The chemical problem on this DUF4286 family protein from Rufibacter is how to satisfy several kinds of surface at once. The site combines an exposed strand edge, whose backbone needs hydrogen-bond partners, with hydrophobic side chains and a loop rich in glutamate.

Target: MILFNETVSIDNTVAAEWLQWMQETHIPAVMATTYFLNFQIAKVMEEEETGGSTYAIQYYARHMDDLLEYHREHDQDMQARMQAKYPGQYVAFRTVLEVVEKSDKQ

Starting binder: MKKLFKRMEFAYKLLLKQAEEVLEVDEDDLRIEVYLDAKENDKNVTFYQYFRIYDPKGRVFLAEMSVTIPKKDLQ

Predicted starting complex, target first:
Amino acid sequence: MILFNETVSIDNTVAAEWLQWMQETHIPAVMATTYFLNFQIAKVMEEEETGGSTYAIQYYARHMDDLLEYHREHDQDMQARMQAKYPGQYVAFRTVLEVVEKSDKQ
Amino acid sequence: MKKLFKRMEFAYKLLLKQAEEVLEVDEDDLRIEVYLDAKENDKNVTFYQYFRIYDPKGRVFLAEMSVTIPKKDLQ
Repeated sequence: MILFNETVSIDNTVAAEWLQWMQETHIPAVMATTYFLNFQIAKVMEEEETGGSTYAIQYYARHMDDLLEYHREHDQDMQARMQAKYPGQYVAFRTVLEVVEKSDKQ
Repeated sequence: MKKLFKRMEFAYKLLLKQAEEVLEVDEDDLRIEVYLDAKENDKNVTFYQYFRIYDPKGRVFLAEMSVTIPKKDLQ
């Protein structure tokens, strides 16, 4: 199983609107491609004042081939949607991890 | 712009923490290579930083950081 992590640091002036758009529009669109089994989104707990809020969005693909196909068929459009809507208001980083173990508890 | 740079710095710190956890080493033991790119459309430029982060054992951690900036803010 492959973990596709996308961490987004979003300007506080738009963070509430962005989070609503993520939950109601962007993440559902990514999941509708059917390349991911599930997702989670978590807020990064911060003690520093940065003027922003940071969220980790984690998508789980069954195999690396699923993630590669998502990147080929959909990723440019999905990135372009966020880039067009929130220019100058966020920074993102992306990593790909192999899931070694995942518990079903809490 | 200045707030955006602070967010870039924070995001970079989080990226390094993930690399340290995955590679199981301290930041001082990391060797970092960065490759730069940019893509644009009519209104915006997106700057990309592609990271290859190595531990002393030769394992590599790959990451991509990006920021999108309106062209009007670059002039």

All structures and effects on binding here come from computation, not experiment. The binder lays its first helix across the target's sheet and pairs its third strand with the edge. Swaps are always in the binder, and the residues they contact are the target's. Each round is compared with the template, the best design so far.

## Round 1: Lys6Arg and Glu64Phe

Helix residue Lys6 grazes the target's Thr50, while Glu64, on the pairing strand, makes a backbone hydrogen bond and a salt bridge with Arg94. Predicted binding is greatly diminished by the pair. Arg6 only brushes Glu49 and Thr50. Phe64 keeps the backbone bond and rests against Arg94 but cannot balance its charge, a plausible cause, though neither swap is isolated.

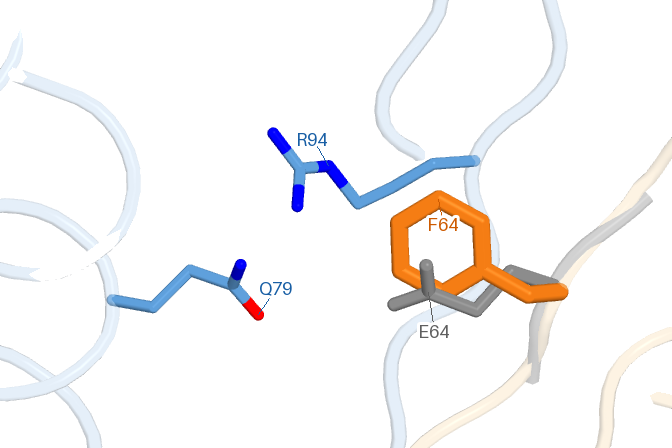
Glu64Phe beside target Gln79 and Arg94, with the old side chain gray, the new one orange and target residues blue. The close-ups each come from a single predicted structure, whose polar contacts are dashed; a bond that most other predictions lack is treated as absent in the text.

## Round 2: Arg7Lys and Leu16Ile

In the helix, Arg7 lies against the target's Ser9 and forms a salt bridge with Asp11; Leu16 has no steady contact. Given these swaps, the variant is expected to outbind the template, and it takes over that role. Lys7 keeps those contacts and adds Val91, while Ile16 stays off the target. Binder Lys6 settles onto Thr50, and Phe10 trades Glu46 for Val44 and Glu47. The helix may sit better, but either swap could be responsible.

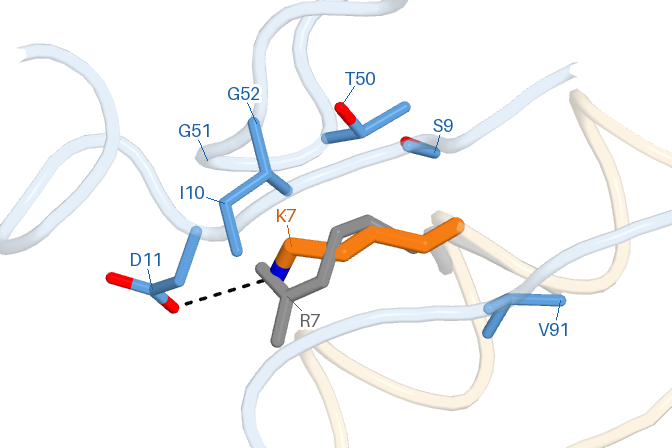
Arg7Lys with target Ser9, Asp11, Thr50 and Val91.

## Round 3: Lys6Leu and Lys13Met

Lys6 now rests on the target's Thr50, and Lys13, further along the helix, pairs with Glu48. The predicted effect on binding is roughly neutral, so the template stays. Leu6 still covers Thr50, while Met13 finds no lasting partner. The Glu48 salt bridge seems dispensable, perhaps because water competes well for charges on a loop.

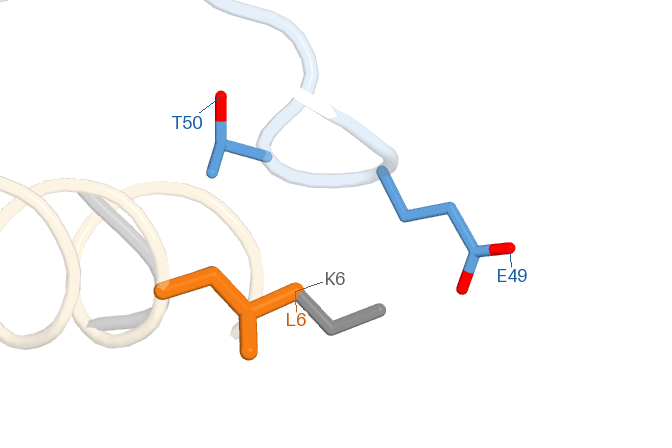
Lys6Leu near target Glu49 and Thr50.

## Round 4: Glu64Asp

Here the acid paired with the target's Arg94 is shortened. Modelled binding is essentially unaffected, and Glu64 is retained. Asp64 preserves both the backbone bond and the salt bridge, suggesting that charge matters more here than reach.

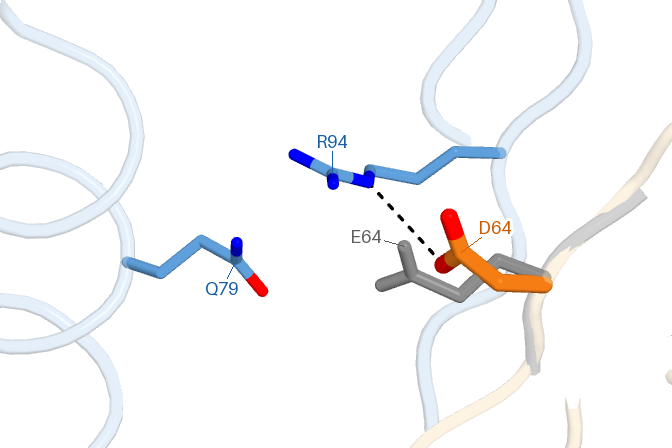
Glu64Asp beside target Gln79 and Arg94.

## Round 5: Lys7Asn and Phe10Leu

Lys7 touches the target's Ser9, Asp11 and Val91, and its helix neighbor Phe10 nestles among Val44, Glu47, Glu48, Thr50 and Thr54. This variant is expected to fall short of the template. Asn7 keeps Ser9 and hydrogen-bonds to Thr50 but loses the salt bridge, and Leu10 only skims the surface. Losing the broad ring, the charge or both could explain the drop.

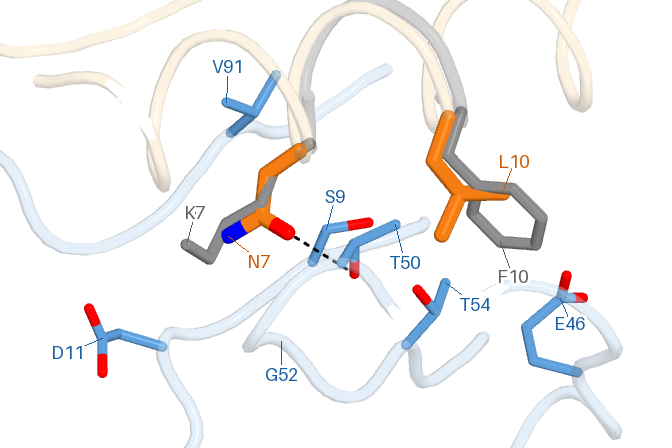
Lys7Asn and Phe10Leu with target Ser9, Asp11, Glu46, Thr50 and Thr54.

## Round 6: Ser66Leu

Ser66, on the pairing strand, makes a backbone hydrogen bond with the target's Ala92. The swap's computed effect is about neutral, and it is not kept. Leu66 holds that bond and adds side-chain contact with Ala92, while binder Tyr48 loses its hydrogen bond to Gln83. Gain and loss may cancel.

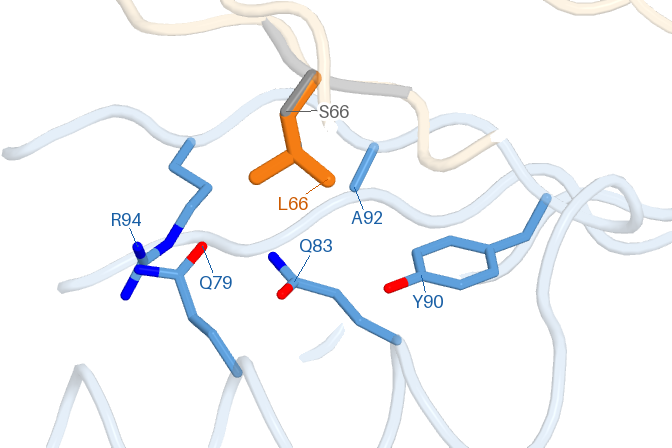
Ser66Leu with target Gln83, Ala92 and Arg94.

## Round 7: Phe10Gln and Ala63Leu

Phe10 sits against the target's acidic loop and Thr54, whereas Ala63, on the pairing strand, has only glancing contact with Arg94 and Thr95. Predicted binding is sharply diminished. The complex cannot be modelled with confidence, so there are no new contacts to read. Losing the aromatic ring would fit round 5, but the bulkier Leu63 could also be at fault.

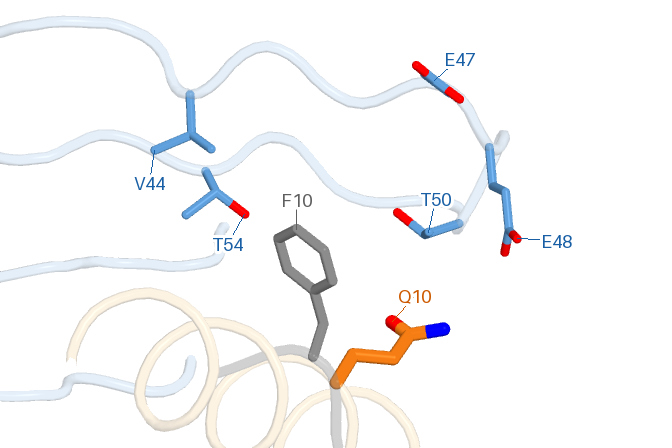
Phe10Gln with target Val44, Glu47, Glu48, Thr50 and Thr54.

## Round 8: Leu4Phe and Ile69Lys

Leu4, early in the helix, leans on the target's Val91, and strand residue Ile69 brushes Gly88. The variant is expected to bind far less well than the template. Phe4 makes only faint contact with Val91, and Lys69 remains marginal at Gly88. The ring may fit poorly, or the lysine may disturb the binder's own packing.

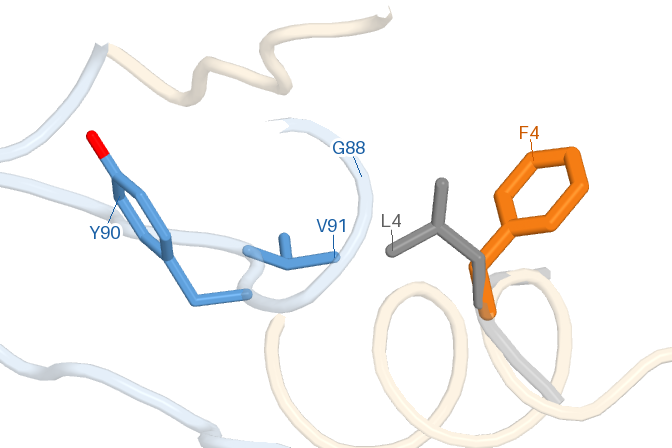
Leu4Phe near target Gly88, Tyr90 and Val91.

## Round 9: Lys7Glu and Leu62Phe

Lys7 supplies the salt bridge to the target's Asp11, while strand residue Leu62 lies at the fringe of Arg94, Thr95 and Val96. The predicted effect is strongly negative. Glu7 touches Ser9 and Gly52 but places its negative charge close to Asp11, and Phe62 stays peripheral. Repulsion is the likeliest explanation.

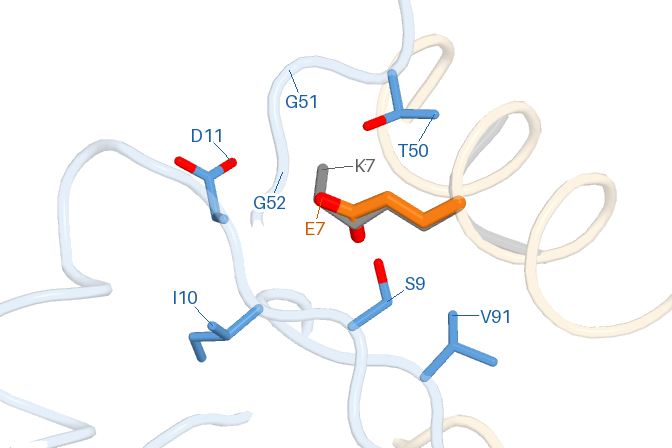
Lys7Glu with target Ser9, Asp11 and Gly52.

## Round 10: Leu62Phe

Here the swap at Leu62, which skims the target's Arg94 through Val96, is examined alone. Computed binding hardly changes, and the template stands. Phe62 makes the same faint contacts. Since it is tolerated by itself, the previous round's loss points to Lys7Glu.

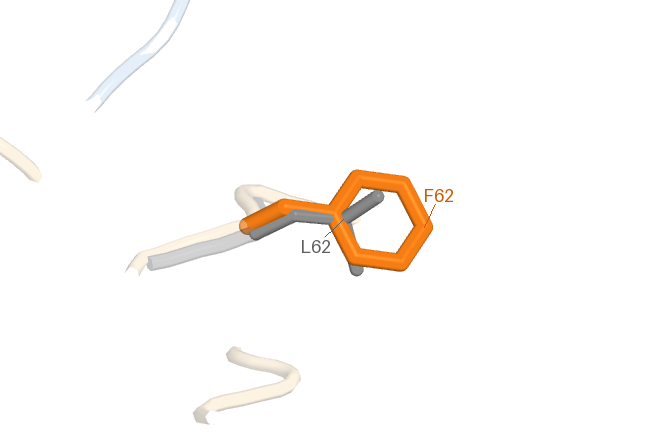
Leu62Phe, with no target residue close enough to be drawn.

## Round 11: Thr68Val

Thr68 contacts the target's Gln83 and Pro87 and makes a backbone hydrogen bond with Gly88. The variant is expected to roughly equal the template, which is retained. Val68 keeps all of this and reaches Tyr90, while binder Asn44 leaves Pro87. Valine has nearly threonine's shape, so the hydroxyl appears unnecessary.

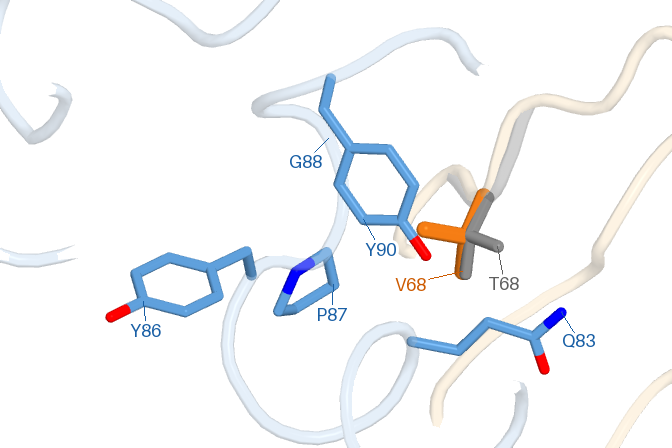
Thr68Val with target Gln83, Pro87, Gly88 and Tyr90.

## Round 12: Leu4Gln and Thr68His

Leu4 covers the target's Val91, and Thr68 sits by Gln83, Pro87 and Gly88. The modelled effect on binding is heavily negative. Gln4 still touches Val91 and hydrogen-bonds to the Gly88 backbone, and His68 keeps threonine's contacts. Elsewhere, binder Asn44 and Thr46 come away from Pro87 and Gln83, and Lys7 packs less against Asp11. A polar group beside Val91 or extra bulk at position 68 may unsettle the fit.

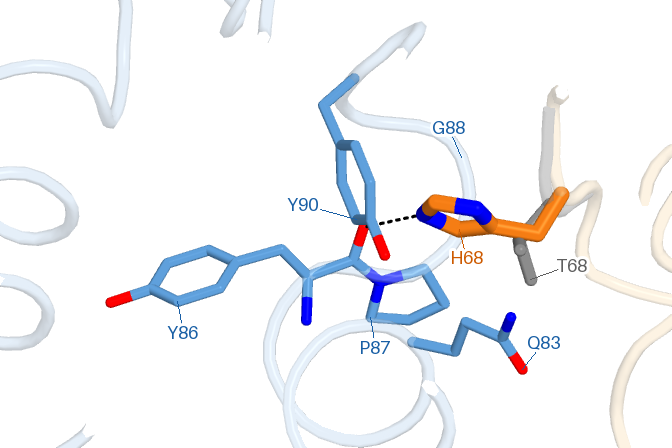
Thr68His with target Gln83, Pro87, Gly88 and Tyr90.

## Round 13: Leu14Val and Tyr48Pro

Helix residue Leu14 spans the target's Val44 and Phe93, and Tyr48, in the binder's second strand, hydrogen-bonds to Gln83. Predicted binding is much diminished. The shorter Val14 reaches only Phe93, Pro48 has no steady contact, and binder Thr46 also loses Gln83. Proline lacks the backbone NH that sheets rely on, so damage to the binder's fold may add to the lost packing.

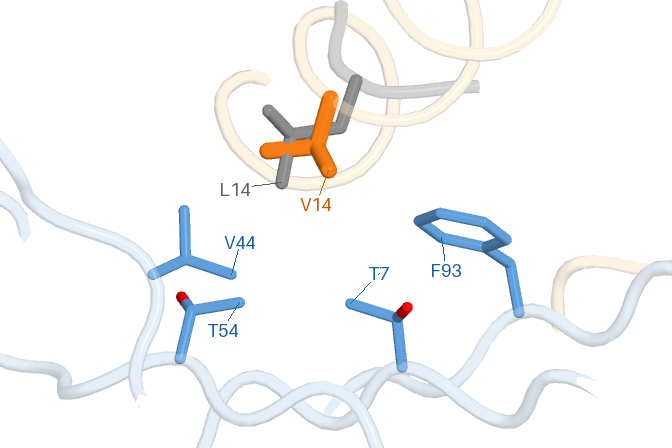
Leu14Val with target Thr7, Val44, Thr54 and Phe93.

## Round 14: Leu14Phe and Ser66Asp

Leu14 lies on the target's Val44 and Phe93, and Ser66 pairs with the Ala92 backbone. The variant is expected to fall well short of the template. Phe14 adds Thr7, and Asp66 gains a salt bridge with Arg94. However, binder Phe10 loses Val44 and Glu47, and Gln18 packs less against Thr95. The larger ring may displace its neighbors, though aspartate also tends to suit strands poorly.

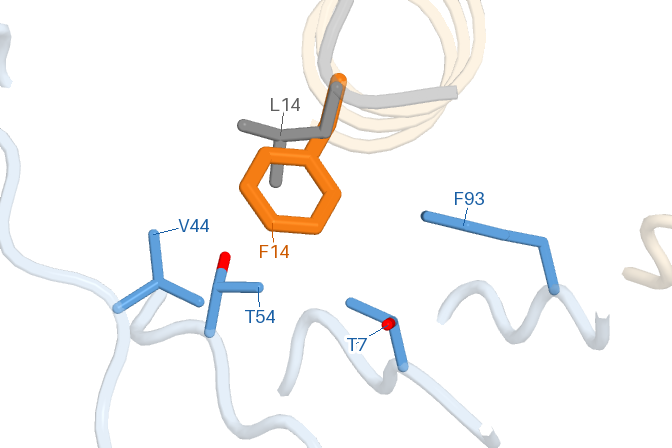
Leu14Phe with target Thr7, Val44, Thr54 and Phe93.

## Round 15: Lys7Val and Glu64Ile

Lys7 and Glu64 form salt bridges with the target's Asp11 and Arg94, respectively. Together the swaps have a large negative effect on predicted binding. Val7 still touches Ser9 and Val91, and Ile64 keeps its backbone bond, but both charge pairs are gone. That probably explains the drop, though their shares cannot be separated.

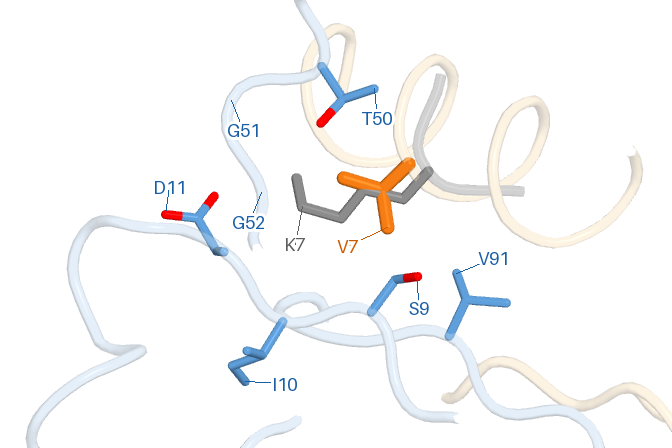
Lys7Val with target Ser9, Asp11 and Val91.

## Round 16: Lys7Asn and Val67Met

Lys7 engages the target's Ser9, Asp11 and Val91, and strand residue Val67 meets Val91 too. Modelled binding is about the same, so neither swap is kept. Met67 stays on Val91, and Asn7 retains only Ser9, but binder Lys3 now forms a salt bridge with Asp11. That substitute may offset the loss. It also makes Phe10Leu the stronger suspect in round 5.

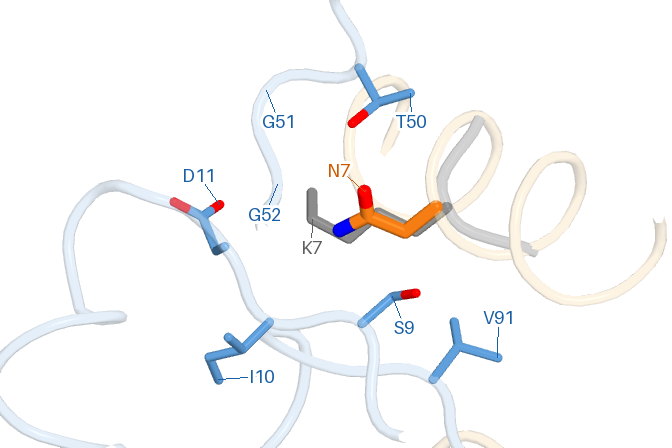
Lys7Asn with target Ser9, Asp11 and Val91.

## Round 17: Leu15Ile

Helix residue Leu15 rests on the target's Phe93. Given this swap, the variant is expected to surpass the template, and it replaces it. Ile15 keeps the contact, and binder Ala11, one turn away, now meets Phe93 as well. Moving the side chain's branch point probably lets the helix settle more snugly on the ring.

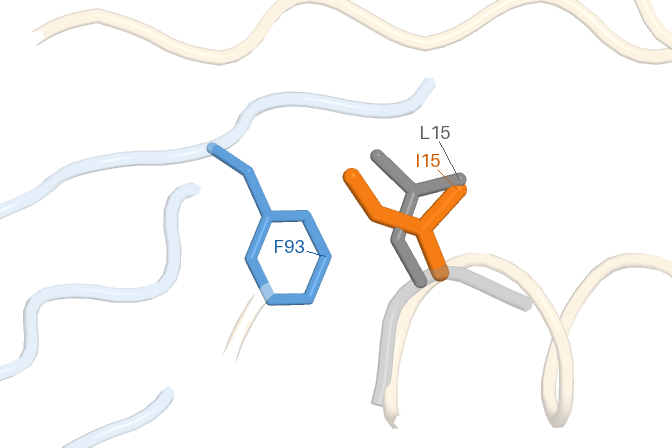
Leu15Ile beside target Phe93.

## Round 18: Val67Ala

Val67 sits against the target's Val91. The predicted effect of trimming it is close to neutral, and valine stays. Ala67 only grazes Tyr90 and Val91. With methionine also tolerated, size seems to matter little here, perhaps because other binder residues cover Val91.

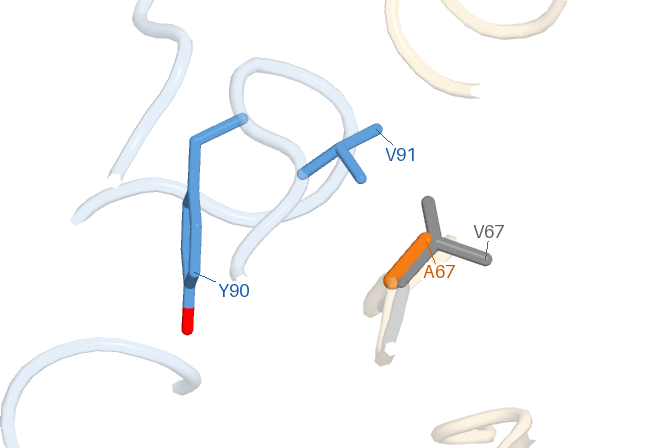
Val67Ala near target Tyr90 and Val91.

## Round 19: Gln18Glu

Helix residue Gln18 touches the target's Thr95 and hydrogen-bonds to it. Computed binding is practically unaffected, leaving the template in place. Glu18 does the same job, presumably because either side chain can accept a hydrogen bond from threonine.

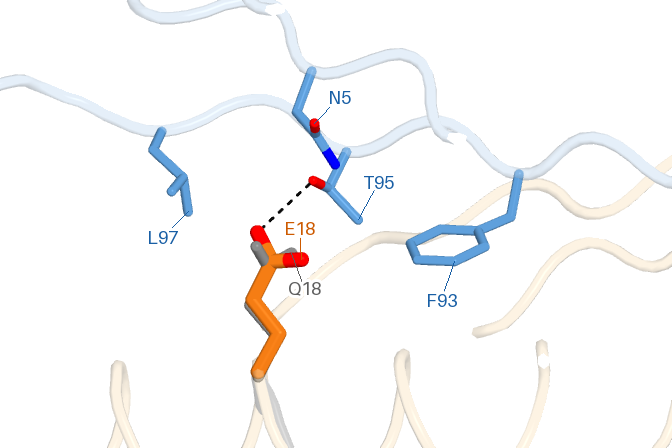
Gln18Glu with target Phe93, Thr95 and Leu97.

## What the predictions favor

The best design comes from round 17. It carries Arg7Lys, Leu15Ile and Leu16Ile, has a confidently modelled interface, and is predicted to bind better than the start.

Final binder: MKKLFKKMEFAYKLIIKQAEEVLEVDEDDLRIEVYLDAKENDKNVTFYQYFRIYDPKGRVFLAEMSVTIPKKDLQ

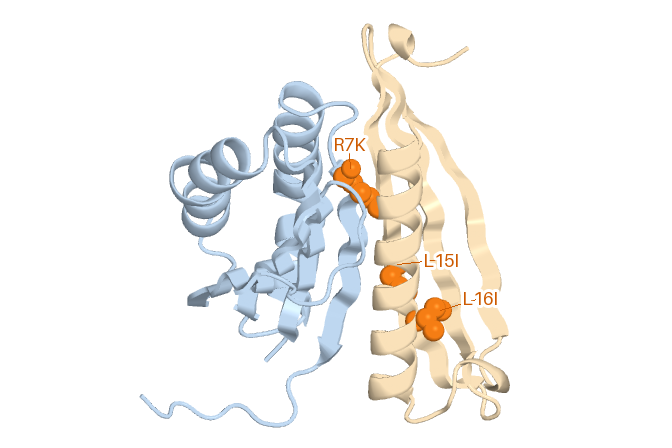
The whole final complex, target pale blue and binder pale orange, with side chains that differ from the start as orange spheres.

The predictions favor a binder that pairs its backbone with the target's Gly88, Ala92 and Arg94, through positions 68, 66 and 64, and covers Val91 and Phe93 with aliphatic side chains. Isoleucine at binder position 15 is the one gain traced to a single swap. Leucine at 4 and 14 and phenylalanine at 10, against the acidic loop, also look worth keeping, although that evidence comes from paired swaps.

They also favor opposite charges facing the target's Asp11 and Arg94: lysine at binder position 7, or possibly a nearby one, and glutamate or aspartate at 64. Positions 18, 62 and 67 allow some variation, and 68 accepts threonine or valine. Avoid an acid facing Asp11, and be wary of an uncharged residue at 64, proline within the binder's sheet, or aromatic rings replacing the helix leucines at 4 and 14.